# A minibinder on the helical surface of a Eurybiavirus DUF1825 protein

The surface this binder covers on the DUF1825 domain-containing protein from Eurybiavirus is built mostly from helices. It is rich in methionine, leucine and aromatic side chains, with polar and charged residues among them. The binder is a 92-residue minibinder with three helices.

Target sequence: MKFFQSEVVQQELHQMQELYMDINKMGLMLSLDQKKEQLQKMMRLIEIQQTMYMRVSLSEDPEAKKLVDQVKNAAAMLGMPKEEIGPQFYDKLKENVRKMMKELPE

Starting binder: SPIRIFLLGFAALVAFFILMREIQEEEEEEEEEEDEEEVEERLERFIEIVRPKLRRVVSVIGDGEDEEEEEEEDDDEEVDEIVESIVRLIRN

All structures and outcomes here come from computer prediction, and none from an assay. Each step makes a pair of mutations in the binder and compares the result with the reference, the best design up to that point.

## Helix 1 and the target's hydrophobic face

Here is the call for F16→Y + E81→L: predicted binding is about flat. Binder F16, in helix 1, lies against target M42, L93, V97 and M100. Tyrosine keeps only M42 and L93, perhaps because its hydroxyl suits this oily patch poorly. In helix 3, E81 only grazes target N24, whereas leucine rests on Y20, M21 and N24. Gains and losses may cancel, and the starting design remains the reference.

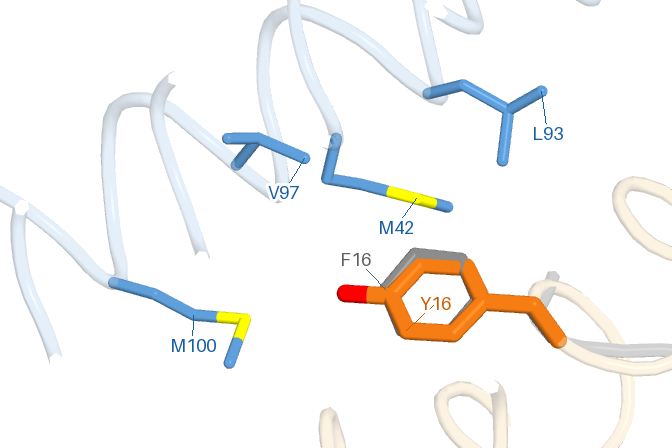
F16→Y near target M42, L93, V97 and M100, with the old side chain in gray, the new one in orange and target residues in blue. These views use one predicted model apiece and draw its polar contacts as dashes; the text follows the consensus of the predictions, so the two can differ.

Relative to the reference, F10→A + I23→V makes a better predicted binder. The binder's F10 ring touches target V71, A75, I85, F89 and Y90, while alanine keeps only V71. Position 23, also in helix 1, has no steady target contact either way. Elsewhere, binder R91 gains a backbone hydrogen bond to target K35. Removing a bulky ring might let the helix settle differently, but the contacts do not explain the gain. Both mutations enter the reference.

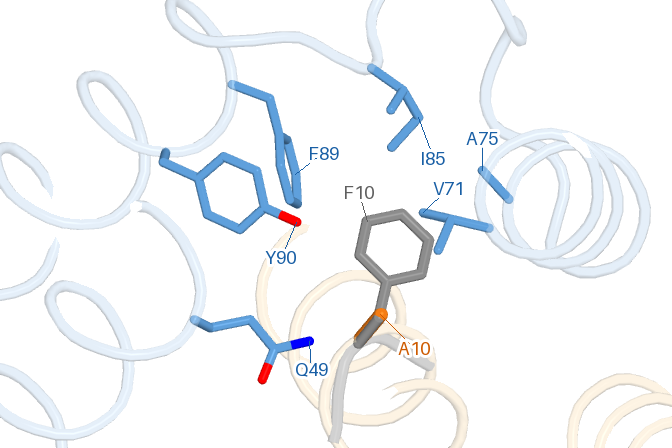
F10→A with target V71, A75, I85, F89 and Y90.

## The two ends of the binder

Once F6→L + R91→Y is introduced, the modelled interaction weakens. Binder F6 sits among target Q49, M52, Y53, L67 and V71. Leucine keeps the backbone hydrogen bond to Q49 but trades Y53 and V71 for target F4, L13 and M16. In the binder's terminal loop, tyrosine loses the backbone bond that R91 makes to target K35. Either change could be responsible, and neither is kept.

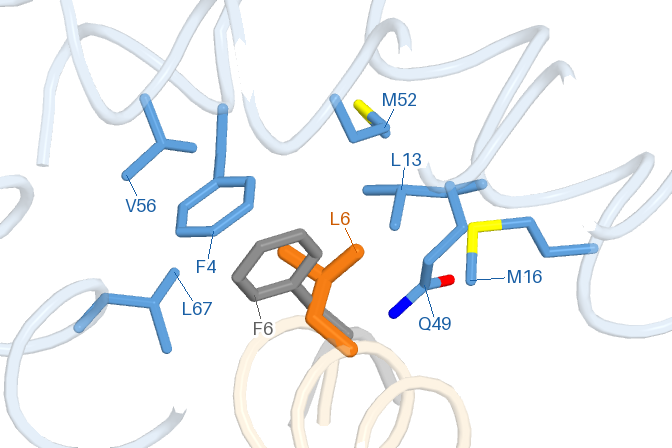
F6→L with target F4, L13, M16, Q49, M52 and L67.

Consider P2→I + R91→H, which tends to worsen predicted binding. At the start of helix 1, isoleucine keeps proline's contact with target F4 and adds target L13. Histidine at 91, like tyrosine, has no steady hold on the target. The shared loss suggests that arginine helps position the tail against target K35, although no variant tests it alone. The reference stands.

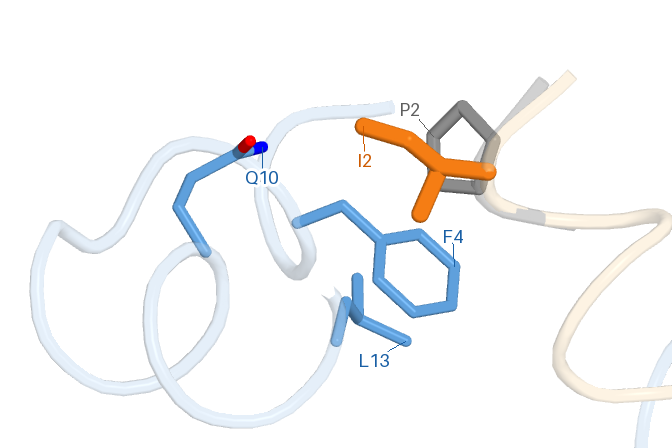
P2→I beside target F4, Q10 and L13.

## Helix 1 and its flanking helices

Here's what L7→S + V57→R does to this binder: it sharply lowers predicted affinity. Binder L7 lies on target L67 and Q70, and V57, in helix 2, on target A74, M77 and L78. The variant has no reliable bound structure and is dropped. Serine offers little nonpolar surface and arginine brings a long, charged chain to a hydrophobic patch, so both are plausible causes.

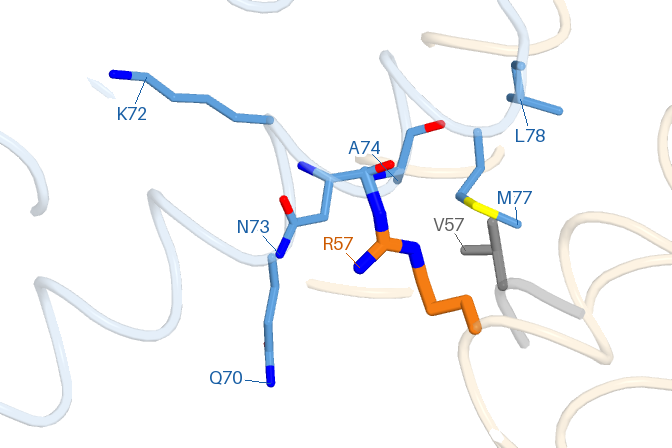
V57→R near target Q70, A74, M77 and L78.

F6→E + R88→L on the target: probable severe impairment of predicted binding. Binder R88, in helix 3, hydrogen-bonds to the backbone of target N24 and M26, which a leucine side chain cannot do. Glutamate puts a charge where F6 meets target M52, Y53, L67 and V71, and burying it would probably be costly. The complex cannot be modelled with confidence, so this remains an inference. The reference is unchanged.

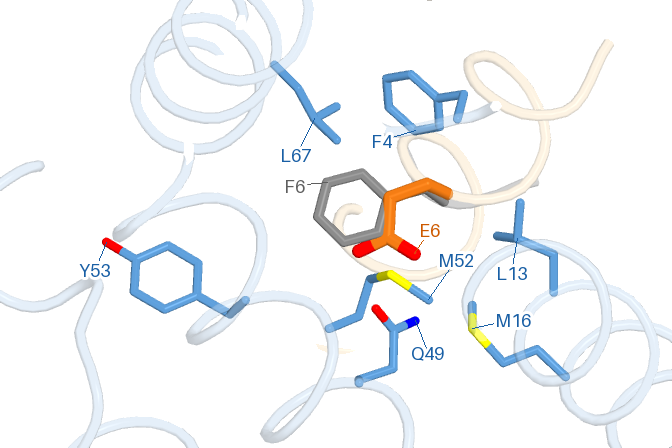
F6→E among target M16, Q49, M52, Y53 and L67.

Here is the call for L54→A + E81→R: predicted binding is far down. Binder L54, in helix 2, rests on target L78, which alanine scarcely reaches. Arginine at 81 only brushes target N24, as glutamate does, and binder R91 loses its bond to target K35. The lost leucine may matter both for covering L78 and for holding the binder's helices together, though these modest contact changes hardly account for so large a drop. The pair is discarded.

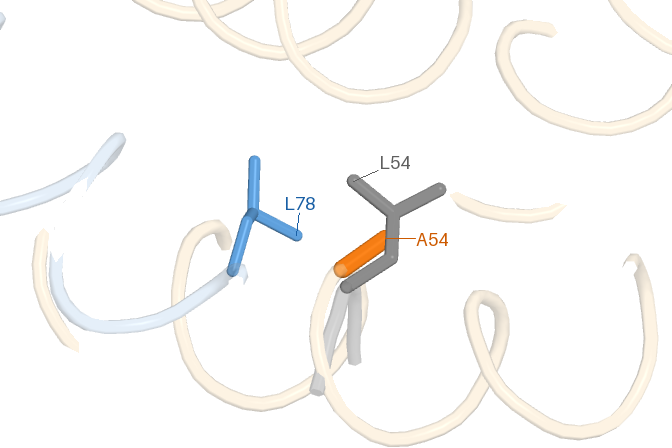
L54→A next to target L78.

Relative to the reference, L13→Q + R88→I makes a poorer predicted binder. Glutamine keeps binder L13's contacts with target I46, Q49 and L93, and adds hydrogen bonds to target Y20 and the L45 backbone. Isoleucine lies on target N24, G27 and L28 without arginine's hydrogen bonds, and the binder's R91 bond to target K35 also goes. The new bonds may not repay the cost of burying a polar amide. Neither mutation is retained.

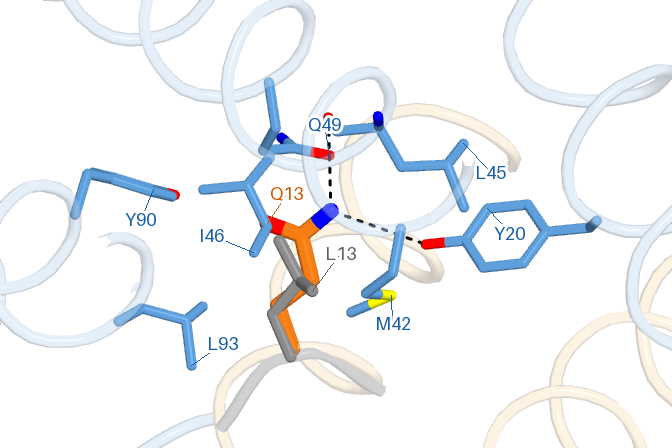
L13→Q with target Y20, L45, I46, Q49 and L93.

Once A11→Q + V50→R is introduced, the predicted interaction weakens greatly. Binder A11, in helix 1, and V50, in helix 2, make only glancing contact with target L78, and the variant yields no trustworthy pose. Larger polar side chains may crowd this junction or disturb the binder's own fold, so light target contact need not mean free space. The reference stays.

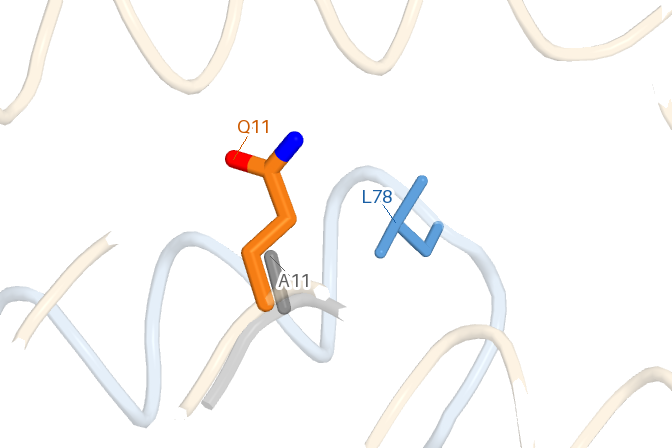
A11→Q beside target L78.

## The rim around target Y20 and K35

Consider Q24→N + N92→L, which tends to leave predicted binding alone. Shortening binder Q24 removes a faint contact with target N96. At the binder's terminus, leucine settles on target K35 and L39, where asparagine only skims K35. Other contacts slip, including binder M20 on target N96 and binder L89 on target Q38. The added packing brings no clear benefit, and the pair is not adopted.

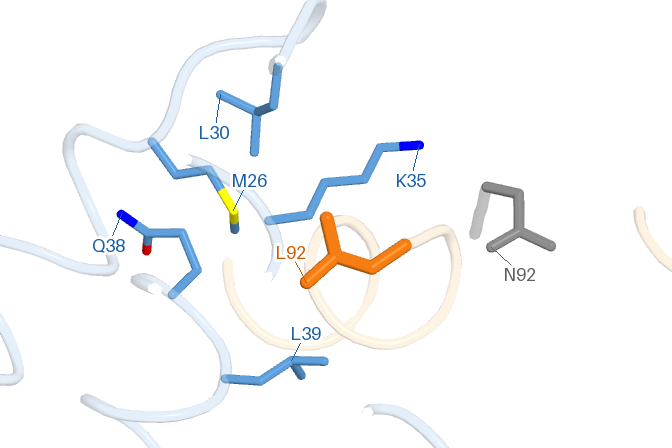
N92→L near target L30, K35, Q38 and L39.

Here's what I5→Y + R88→G does to this binder: it raises predicted affinity. Binder I5 touches target L13 and Q17, while tyrosine lies on target Q17 and Y20. Glycine gives up R88's hydrogen bonds and its packing on target M26, L28 and L30. Meanwhile binder L8 comes to rest on target Y20, and binder E78 hydrogen-bonds to it. Closer engagement of that ring may outweigh the loss, but the credit cannot be divided. This pair joins the reference.

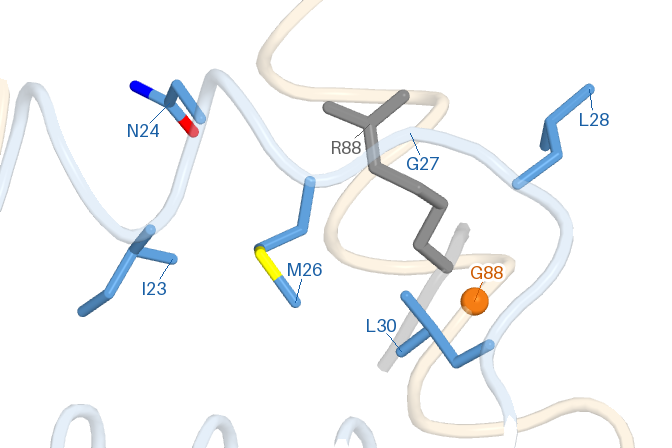
R88→G with target N24, M26, G27, L28 and L30.

F6→L + A12→Y on the target: a probable wash for predicted binding. Leucine at 6 again loses target Y53 and V71 while keeping its backbone bond to Q49. Binder A12 only grazes target Y20, whereas tyrosine reaches target I23 and M42. Either that packing offsets the missing ring, or leucine is tolerable and the earlier drop owes more to R91→Y. The reference does not change.

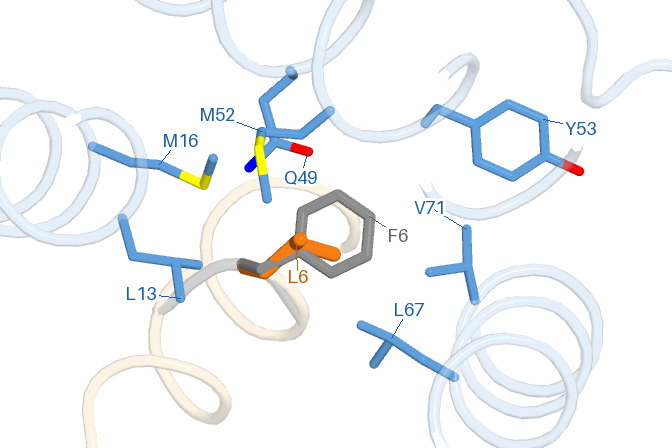
F6→L among target L13, M16, M52, Y53, L67 and V71.

## Along the length of helix 1

Here is the call for L7→P + Q24→R: predicted binding is up. Proline keeps leucine's contacts with target L67 and Q70. Unlike the serine tried here, it is nonpolar, and its position early in the helix may make its rigid backbone acceptable. At the far end, arginine replaces a faint contact with target N96 by a salt bridge to target E103. Binder Y5 also gains a backbone hydrogen bond to target Q49. Either mutation may help, and both are carried forward.

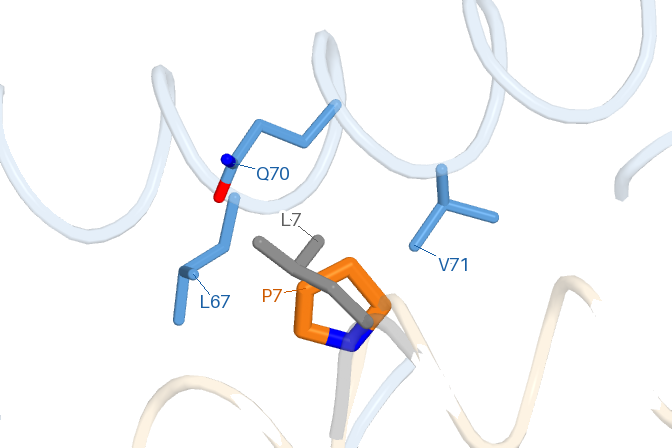
L7→P with target L67, Q70 and V71.

Relative to the reference, G9→S + E69→R makes a roughly equivalent predicted binder. Binder G9 makes little contact with target Y20 and Q49, while serine presses on target L45 and Q49. Position 69, in helix 3, stays clear of the target. The binder loses its Y5 bond to target Q49 and its R21 salt bridge to target E84, possibly cancelling the extra packing. The pair is left out.

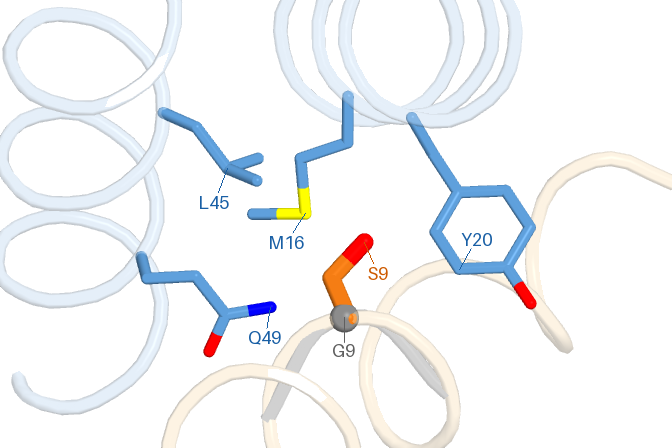
G9→S near target M16, Y20, L45 and Q49.

Once L13→D + L54→Q is introduced, the modelled interaction weakens drastically. Aspartate places a charge where binder L13 meets target I46, Q49 and L93, and glutamine replaces the leucine covering target L78. No dependable complex emerges. Together with the earlier changes at 13 and 54, this suggests that both sites favor a sizeable hydrophobic side chain. The reference holds.

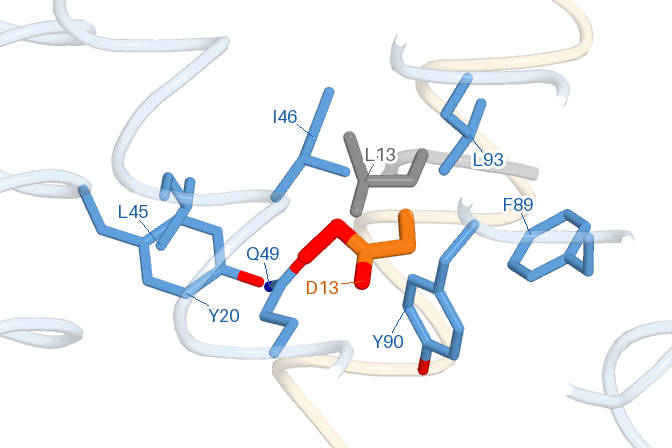
L13→D among target L45, I46, Q49, F89 and L93.

Consider G9→S + E84→D, which tends to leave predicted binding about where it is. Serine lies against target M16, L45 and Q49, and binder Y5 again loses its bond to Q49. At binder position 84, aspartate touches target L28 just as glutamate does. With a different partner and the same result, serine at 9 looks tolerated without being useful. Neither mutation is taken up.

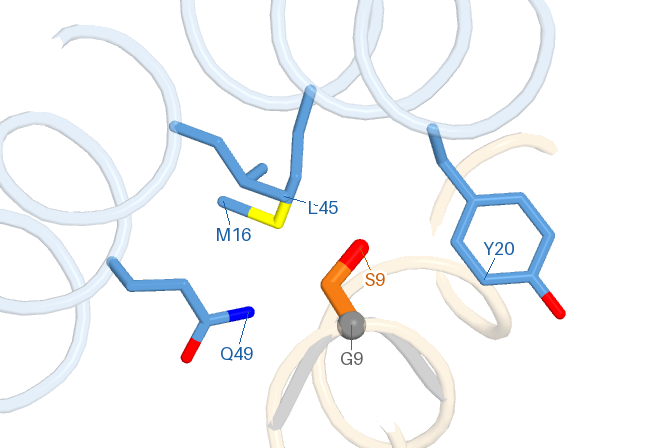
G9→S with target M16, Y20, L45 and Q49.

## What this target wants from a binder

The best design carries I5→Y + L7→P + F10→A + I23→V + Q24→R + R88→G. It is predicted to bind far better than the starting design, and its interface is modelled with confidence.

Final binder: SPIRYFPLGAAALVAFFILMREVREEEEEEEEEEDEEEVEERLERFIEIVRPKLRRVVSVIGDGEDEEEEEEEDDDEEVDEIVESIVGLIRN

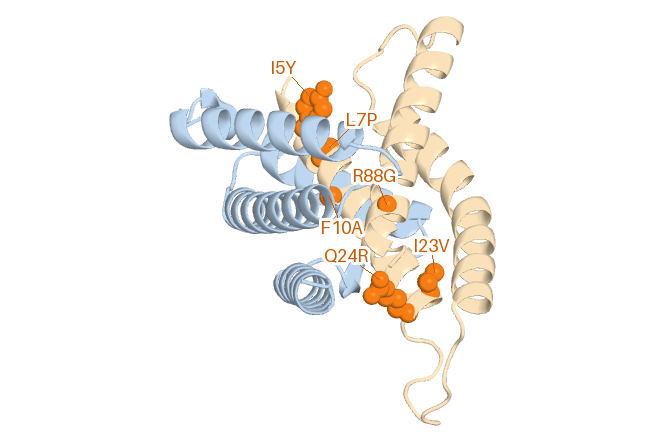
The whole final complex, with the target in pale blue, the binder in pale orange and the side chains that differ from the start as orange spheres.

The predictions favor a hydrophobic face on helix 1. Binder F6 sits by target M52, Y53, L67 and V71, and binder L13 by target I46 and L93. Binder V14, F16 and F17 continue that face across target M80, F89, L93 and M100, though V14 and F17 are untested. Position 10 can be as small as alanine, and position 7 accepts proline. On helix 2, nonpolar L54 and V57 cover target L78.

At the edges, the favored design has tyrosine at 5 against target Y20, glycine at 88, and arginines at 21 and 24 paired with target E84 and E103. It also keeps R91, whose backbone bonds to target K35.

The predictions disfavor charge at binder positions 6, 13 and 57, polar side chains at 7 and 13, a small or polar residue at 54, large polar residues at 11 and 50, and aromatic replacements for R91. Every mutation is tested with a partner, so these preferences are inferences, firmest where different pairs agree, as at 13, 54 and 91.